The surface to be covered on the target, a terminase, is a stretch of helices and adjoining loops, largely hydrophobic, with charged side chains at its edges. The binder is a helical miniprotein of 68 residues. All structures and binding effects described here come from computation, and none is an experimental result.

Target sequence: MSQPSSPDYTPREYFRSYHARDKRWACIVAHRRAGKTVATVFDLLTCALGTKKANARYAYIAPYYSQAKAVAWDYLKRFSAPVAAKVIESELSVELFNGSRVRLFGADNPDALRGIYLDGVVLDEYGDQRPTVWGEIIRPLLTDRKGWATFIGTP

Starting binder: MDKKFTEEEKKIIEKAEELLEEYKKFKGTEKDDEIFDEMMKLLRDNVDSIELWYVLIKYIAEILKLRR

This is the structural model for those sequences.
Amino acid sequence: MSQPSSPDYTPREYFRSYHARDKRWACIVAHRRAGKTVATVFDLLTCALGTKKANARYAYIAPYYSQAKAVAWDYLKRFSAPVAAKVIESELSVELFNGSRVRLFGADNPDALRGIYLDGVVLDEYGDQRPTVWGEIIRPLLTDRKGWATFIGTP
Amino acid sequence: MDKKFTEEEKKIIEKAEELLEEYKKFKGTEKDDEIFDEMMKLLRDNVDSIELWYVLIKYIAEILKLRR
């Protein structure tokens, strides 16, 4: 992997082999094990703040909805608070002042992803997710917006 | 949390303060987006420090409020 990413992440080639041909896809192995989920959510939030796209939509997807809620939701709410226009508890969604939305999902509930579009997605613990969720459900959501995907896993 | 910032982190915060003041002078001009992009770069370069990132996002929030 020679593709640059955020300066605070050093890309590694642990899980990227089937996506290496698309510049929109990047695989990142967390540099700090204990904080990788939090750091990934912050990177996603940073992308959502900086985008020039109108009404941009971003997702963080854990293997399970309950895991995304337990681990990431309080951090997303707390750290987005200075820039949040709306917080939607029932959807685990935050709309930022620039119109971007960041929403948490579980790969165990793929029907929740039906009918949305995405400008970017992070698949956390991707090795614990079924590849068909990515290939059949998530990837098509990125097509219209030419969105990006980041895959996170342990070696 | 009452973390004291390193001298390097303090310089980053000072840069963010300078960018916000520059933004106030040039908002609505051709420099507007350039200053915002520089502030966003500062945020991106520091996502590994939760405490510093949170301070920097407050400067982003001020710029976004001024754009409204």

At the start, binder helix 3 lays I50, W53, Y54 and I57 across target F42, L45, L49, F79, P82 and V83, and reaches target F97 with L64 and K65. Helix 2 rests on target T46, L49 and G50, and its D37 forms a salt bridge with target K52. Each trial makes one or more replacements in the parent, the best design so far, and is compared with it. Residues belong to the binder unless assigned to the target.

Trial 1. Should A61L be made, predicted recognition of the target will deteriorate sharply. In the parent, A61 of helix 3 sits against target P82. With leucine there, the binder has no reliable placement. A likely reading is that the helix passes too close to the proline to admit a larger side chain.

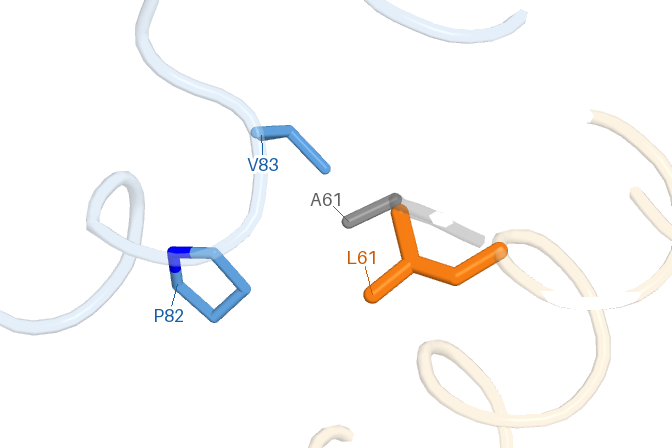
A61L beside target P82 and V83, with the old side chain in gray, the new one in orange and target residues in blue. Throughout, dashed lines are the polar contacts of just the one model drawn; some don't hold up in repeat predictions, and the text doesn't count them.

Trial 2. Variant D37Y+M40D+D48K+R68F behaves in the model as a severely compromised binder. Its position on the target is uncertain, so only the old contacts can guide us. D37Y removes the charge that pairs with target K52, and M40D puts a carboxylate where methionine covered target T46, L49 and G50. Either could be costly. The loop residues D48 and R68 had little contact to lose.

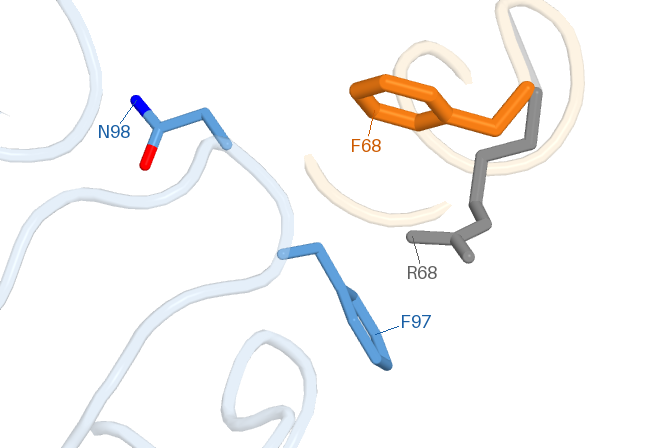
R68F near target F97 and N98, with the variant superimposed on the parent's pose.

Trial 3. For F36Y, the predicted verdict is a gain. F36, in helix 2, only grazes target L49, G50 and K52. Tyrosine keeps the ring and adds a hydroxyl, and it forms a hydrogen bond to the backbone of target L49. That bond probably turns a loose contact into an anchor. This variant becomes the parent.

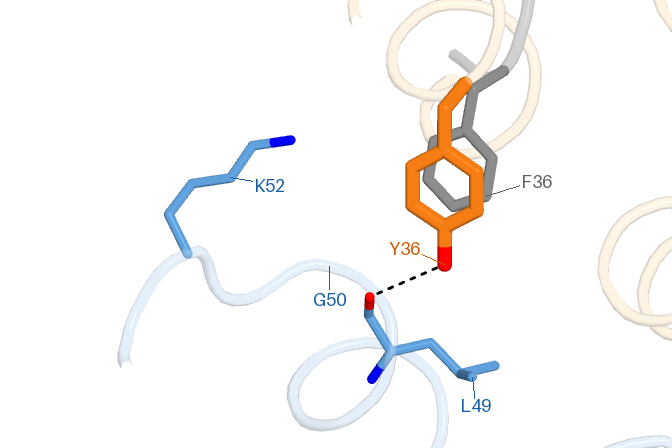
F36Y with target L49, G50 and K52.

Trial 4. With D33E+A61Y, modelled recognition deteriorates sharply. Position 33 merely brushes target K52 with either acid. Alanine 61 lay on target P82 and V83, whereas tyrosine reaches to target F97, and L64 loses its own contact with that ring. Together with trial 1, this points to bulk at 61 as the likelier cause.

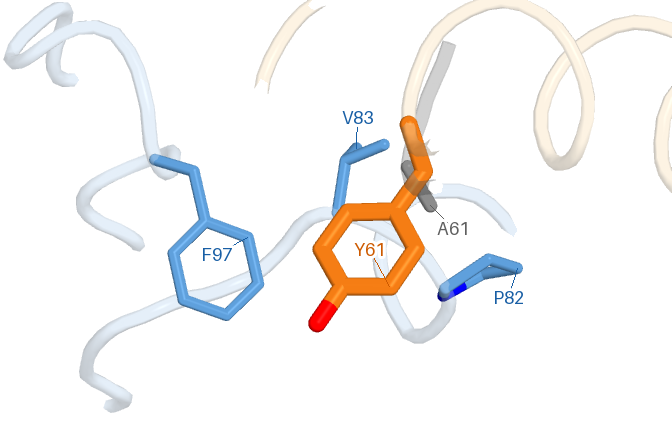
A61Y among target P82, V83 and F97.

Trial 5. Variant D37R is predicted to be a compromised binder. The salt bridge to target K52 gives way to two positive charges close together. Exchanging attraction for repulsion is a natural explanation, though this trial cannot say how much comes from simply losing the aspartate.

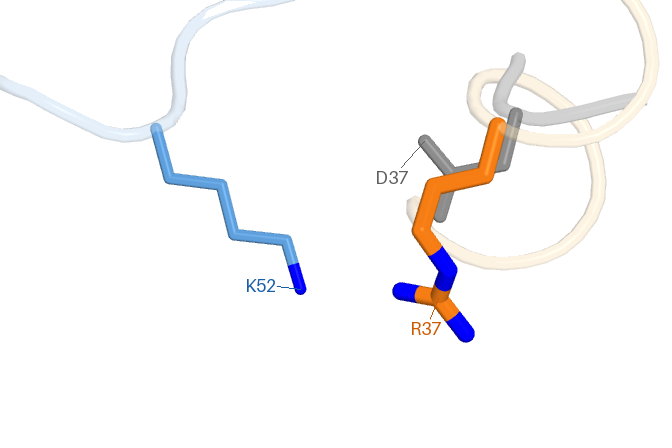
D37R next to target K52.

Trial 6. D37A+R68M receives a computed verdict of loss. At the end of the chain, methionine 68 lies against target F97 just as arginine did. Alanine 37, however, has no lasting contact with the target. No repulsion is introduced this time, which suggests that the salt bridge is valuable in itself.

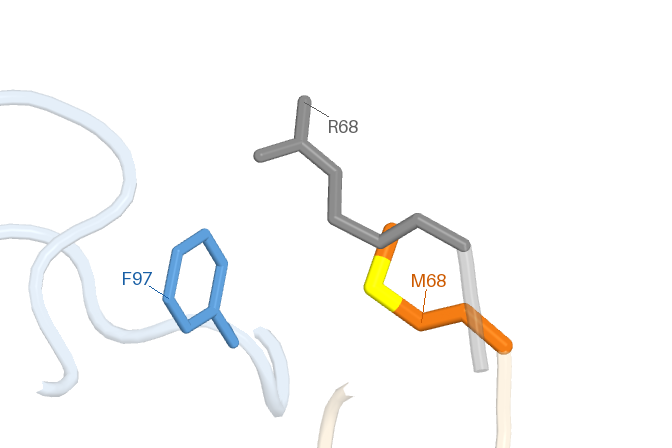
R68M against target F97.

Trial 7. Should R44L+V47A be made, recognition is expected to deteriorate. Leucine 44 still rests on target T46, as arginine did. In the loop before helix 3, alanine gives up valine's faint touch on target F42, and farther along I60 leaves target L49. The packing looks thinner, but these small shifts do not show which replacement is responsible.

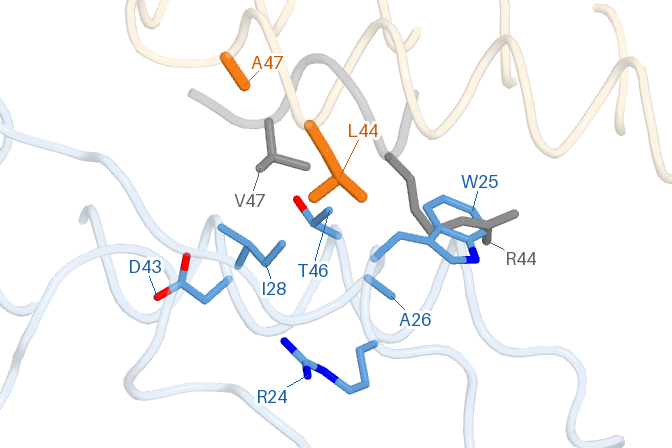
R44L+V47A, with target D43 and T46 among the residues drawn.

Trial 8. Variant V47L+I50W+W53A+Y54V is modelled as a compromised binder. Leucine 47 gains packing on target F42 and T46, but each replacement in helix 3 covers less than before. Tryptophan 50 misses target V38, alanine 53 abandons target L45 and F79, and valine 54 falls short of target P82. I57 also shifts from target L49 to F42. Bulk added near the loop apparently fails to make up for two rings removed from the centre.

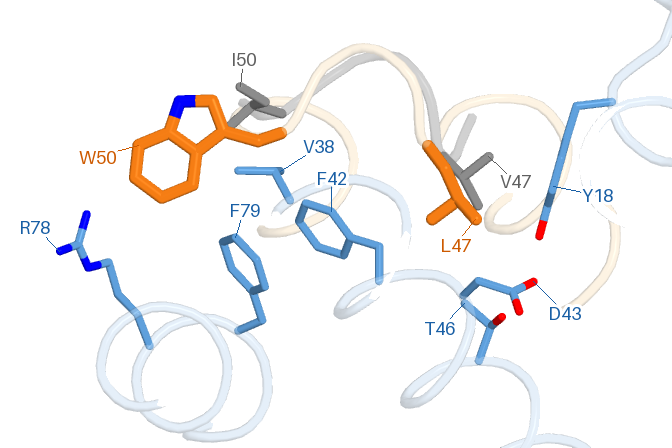
V47L+I50W amid target residues including V38, F42, T46 and F79.

Trial 9. For Y36W, the prediction is a loss. Tryptophan only skims target L49 and does not reproduce tyrosine's hydrogen bond to its backbone, while K58 comes away from target P82. With phenylalanine and tryptophan both behind tyrosine, the well-placed hydroxyl seems to matter more than ring size.

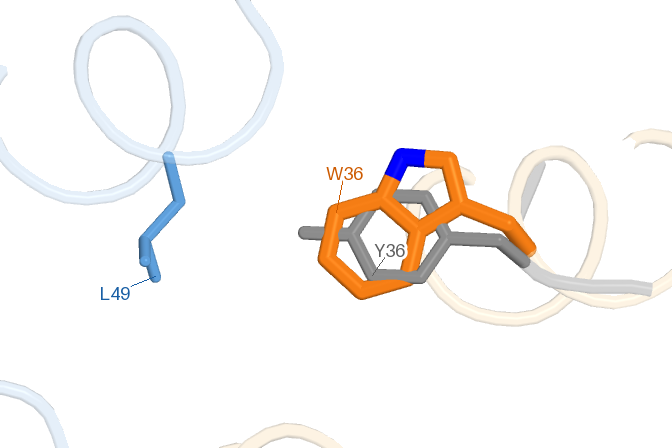
Y36W beside target L49, with the parent superimposed on the variant's pose.

Trial 10. If M1E+L43Y+V47G+I57W is made, predicted recognition falls steeply. No dependable arrangement of the complex emerges. I57 sat between target L49, P82 and V83, where tryptophan may well be too large. L43 and V47 made only marginal contacts and M1 had no persistent one, but a new ring in helix 2 or a more flexible loop could also contribute.

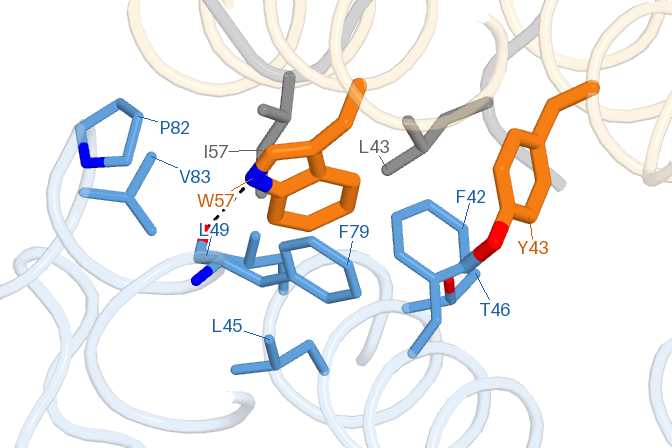
I57W and L43Y with target residues including T46, L49, P82 and V83.

Trial 11. Variant I50S+W53F behaves in the model as an improved binder. Both helix 3 side chains shrink. Serine 50 keeps target F42 and F79 but lets go of V38, and phenylalanine 53 keeps target F42 and L45 but lets go of F79. I57 also loses target L49. The contacts alone do not explain the gain, although smaller residues may seat the helix more comfortably. Both replacements pass into the parent.

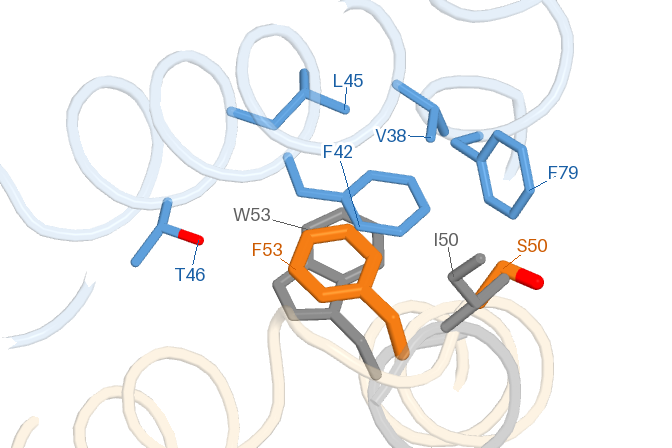
W53F and I50S facing target V38, F42, L45, T46 and F79.

Trial 12. M40I+K58T is computed to be a gain. Isoleucine 40 holds on to target L49 and G50 without methionine's reach to T46. Threonine 58 has only a glancing contact with target P82, on which lysine rested, and V47 now meets target D43. Shorter side chains have less freedom to lose on binding, which may help, but neither can be credited separately. The pair is carried forward.

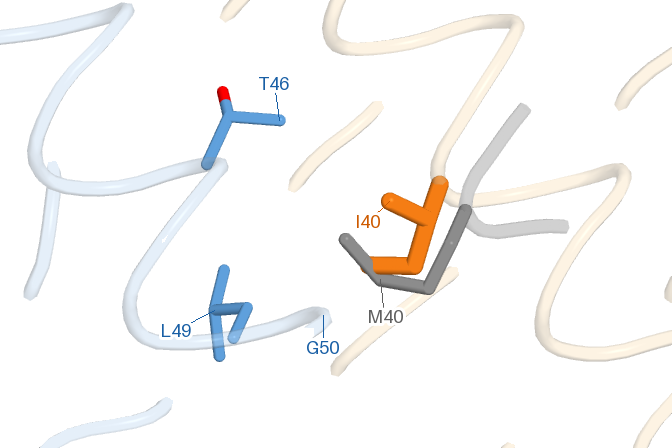
M40I over target T46, L49 and G50.

Trial 13. Should L43Q+Y54Q be made, modelled recognition will deteriorate. Glutamine 43 trades leucine's packing on target T46 for a hydrogen bond to it. Glutamine 54 keeps target F79 but loses P82. Elsewhere, R44 gains target H19 and I57 regains target L49, while V47 leaves target D43 and S50 leaves target F79. Amides shed water at a cost when buried, and one hydrogen bond may not repay it.

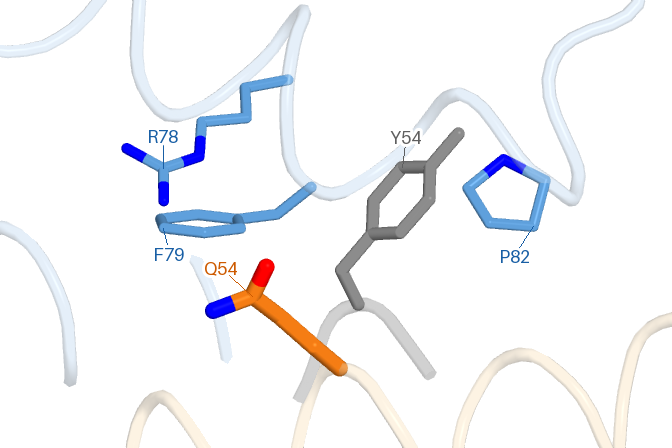
Y54Q near target R78, F79 and P82.

Trial 14. Variant L43M+Y54M is predicted to bind about as well as the parent, which stays in place. Methionine preserves the packing at both positions, 43 on target T46 and 54 on target F79 and P82. Y36 and I57 add packing on target L49 and F53 on target F79, while V47 and S50 lose target D43 and F42, respectively. The contrast with the glutamines suggests that nonpolar character matters in this pair and that 54 needs no ring.

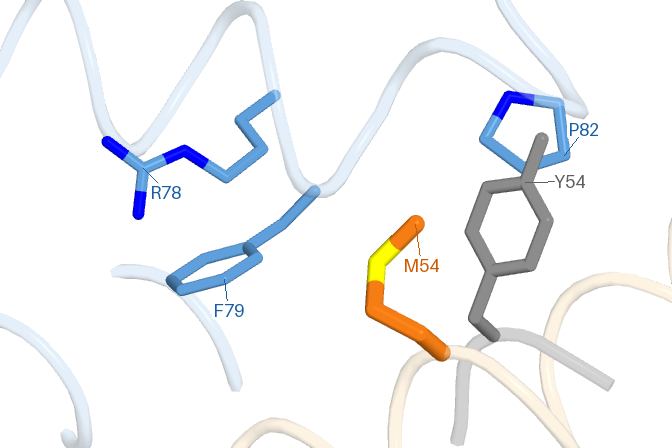
Y54M with target R78, F79 and P82.

Trial 15. For D37E+I40L+D45N+L64T, the computed verdict is a loss. Glutamate 37 keeps the charge but not the salt bridge to target K52. Leucine 40 packs as isoleucine did, and threonine 64 moves from target V83 to F97, which R68 leaves. Asparagine 45 forms hydrogen bonds with target R12 and R16, where aspartate hardly reached R12. V47 gains target A39, and E51 pairs with target R78. These new peripheral contacts appear not to offset the lost bridge or the trimmed leucine at 64.

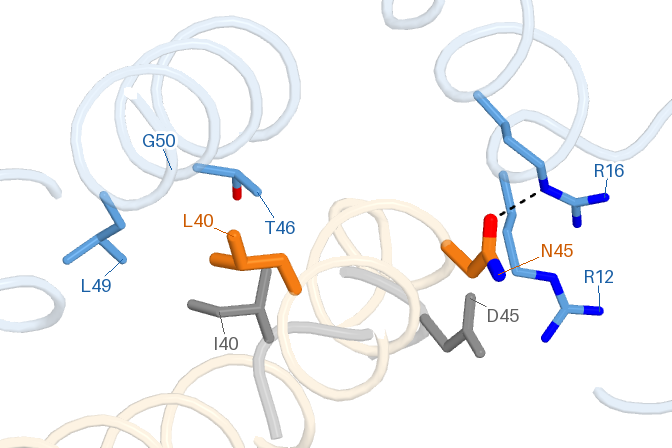
I40L and D45N with target R12, R16, T46, L49 and G50.

Trial 16. With D45N+D48F+I57E+L64E, recognition is expected to deteriorate severely. The binder finds no well-defined position. In the parent, I57 and L64 lie on target P82 and V83, nonpolar residues that offer a glutamate no partner. D48F also removes a salt bridge to target R12, and D45 was only lightly engaged. Burying two acids is the most plausible problem.

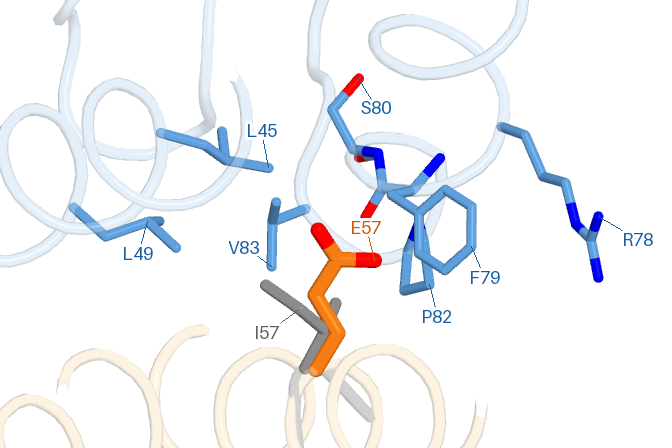
I57E near target residues including L49, F79, P82 and V83, with the variant overlaid on the parent's pose.

Trial 17. Variant Y36W+D37W+V47N+F53I is modelled as a badly compromised binder, with no trustworthy pose. It discards both the hydroxyl that bonds to the backbone of target L49 and the acid that pairs with target K52. It also makes V47 polar beside target F42 and removes the ring that covers target F42 and L45. Earlier trials make the first two suspect, but the blame cannot be divided.

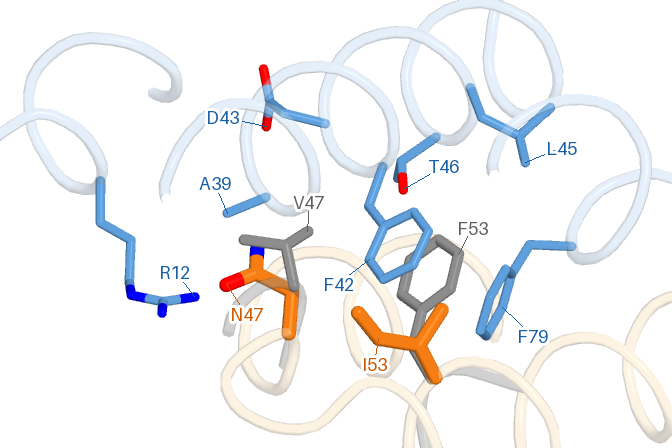
V47N and F53I near target residues including F42, D43, L45 and F79, with the variant overlaid on the parent's pose.

Trial 18. For D48T+Y54M+A61G+R68Q, the predicted verdict is a gain. Threonine 48 gives up the salt bridge to target R12, and glutamine 68 largely withdraws from target F97. Methionine 54 retains target F79 and P82, while glycine 61 only brushes target P82 and V83. V47 leaves target D43, but F53 gains target F79, I57 gains L49 and L64 gains F97. Removing the side chain at 61 may let helix 3 settle closer, although two of these contacts also appeared with L43M+Y54M. All four replacements are kept.

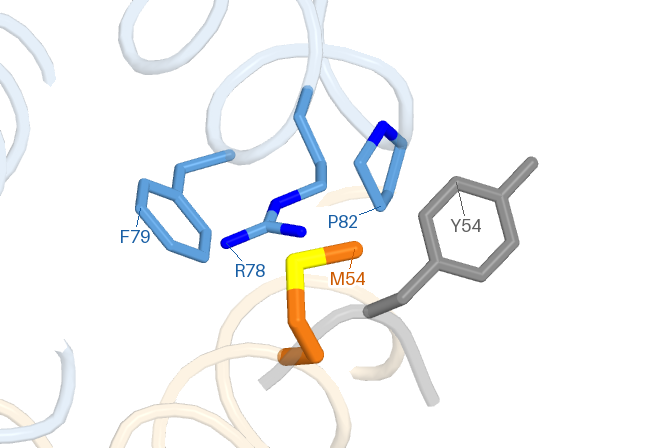
Y54M against target R78, F79 and P82.

This variant is the best design of the series. It carries F36Y+M40I+D48T+I50S+W53F+Y54M+K58T+A61G+R68Q, has a confidently modelled interface, and is predicted to bind far better than the starting design.

Final binder: MDKKFTEEEKKIIEKAEELLEEYKKFKGTEKDDEIYDEMIKLLRDNVTSSELFMVLITYIGEILKLRQ

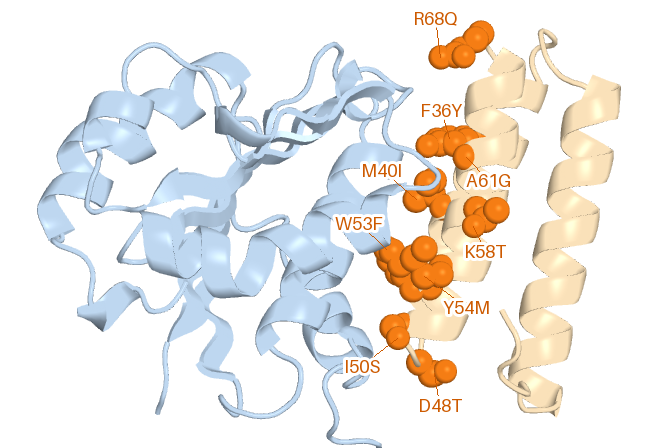
The whole final complex, with the target in pale blue, the binder in pale orange and side chains that differ from the start as orange spheres.

The predictions favor a binder whose helix 3 lies close along the target's hydrophobic patch. They favor phenylalanine at 53 on target F42, L45 and F79, paired with a small serine at 50, and a long nonpolar residue such as methionine at 54 to span target F79 and P82. Isoleucine at 57 and leucine at 64 continue the packing over target L49, V83 and F97. Position 61 does best small, as alanine or glycine. Many of these preferences come from combined replacements and remain inferences.

On helix 2, the predictions favor tyrosine at 36 for its hydrogen bond to the backbone of target L49, and aspartate at 37 for its salt bridge to target K52, which D33 also joins in the final design. Nonpolar residues at 40 and 43 cover target L49, G50 and T46. The things to avoid are bulk at 61, tryptophan at 36, loss of the aspartate at 37 and, less certainly, a large ring at 57 or acids at 40, 57 and 64. Extra contacts at the rim are no guarantee of stronger predicted binding.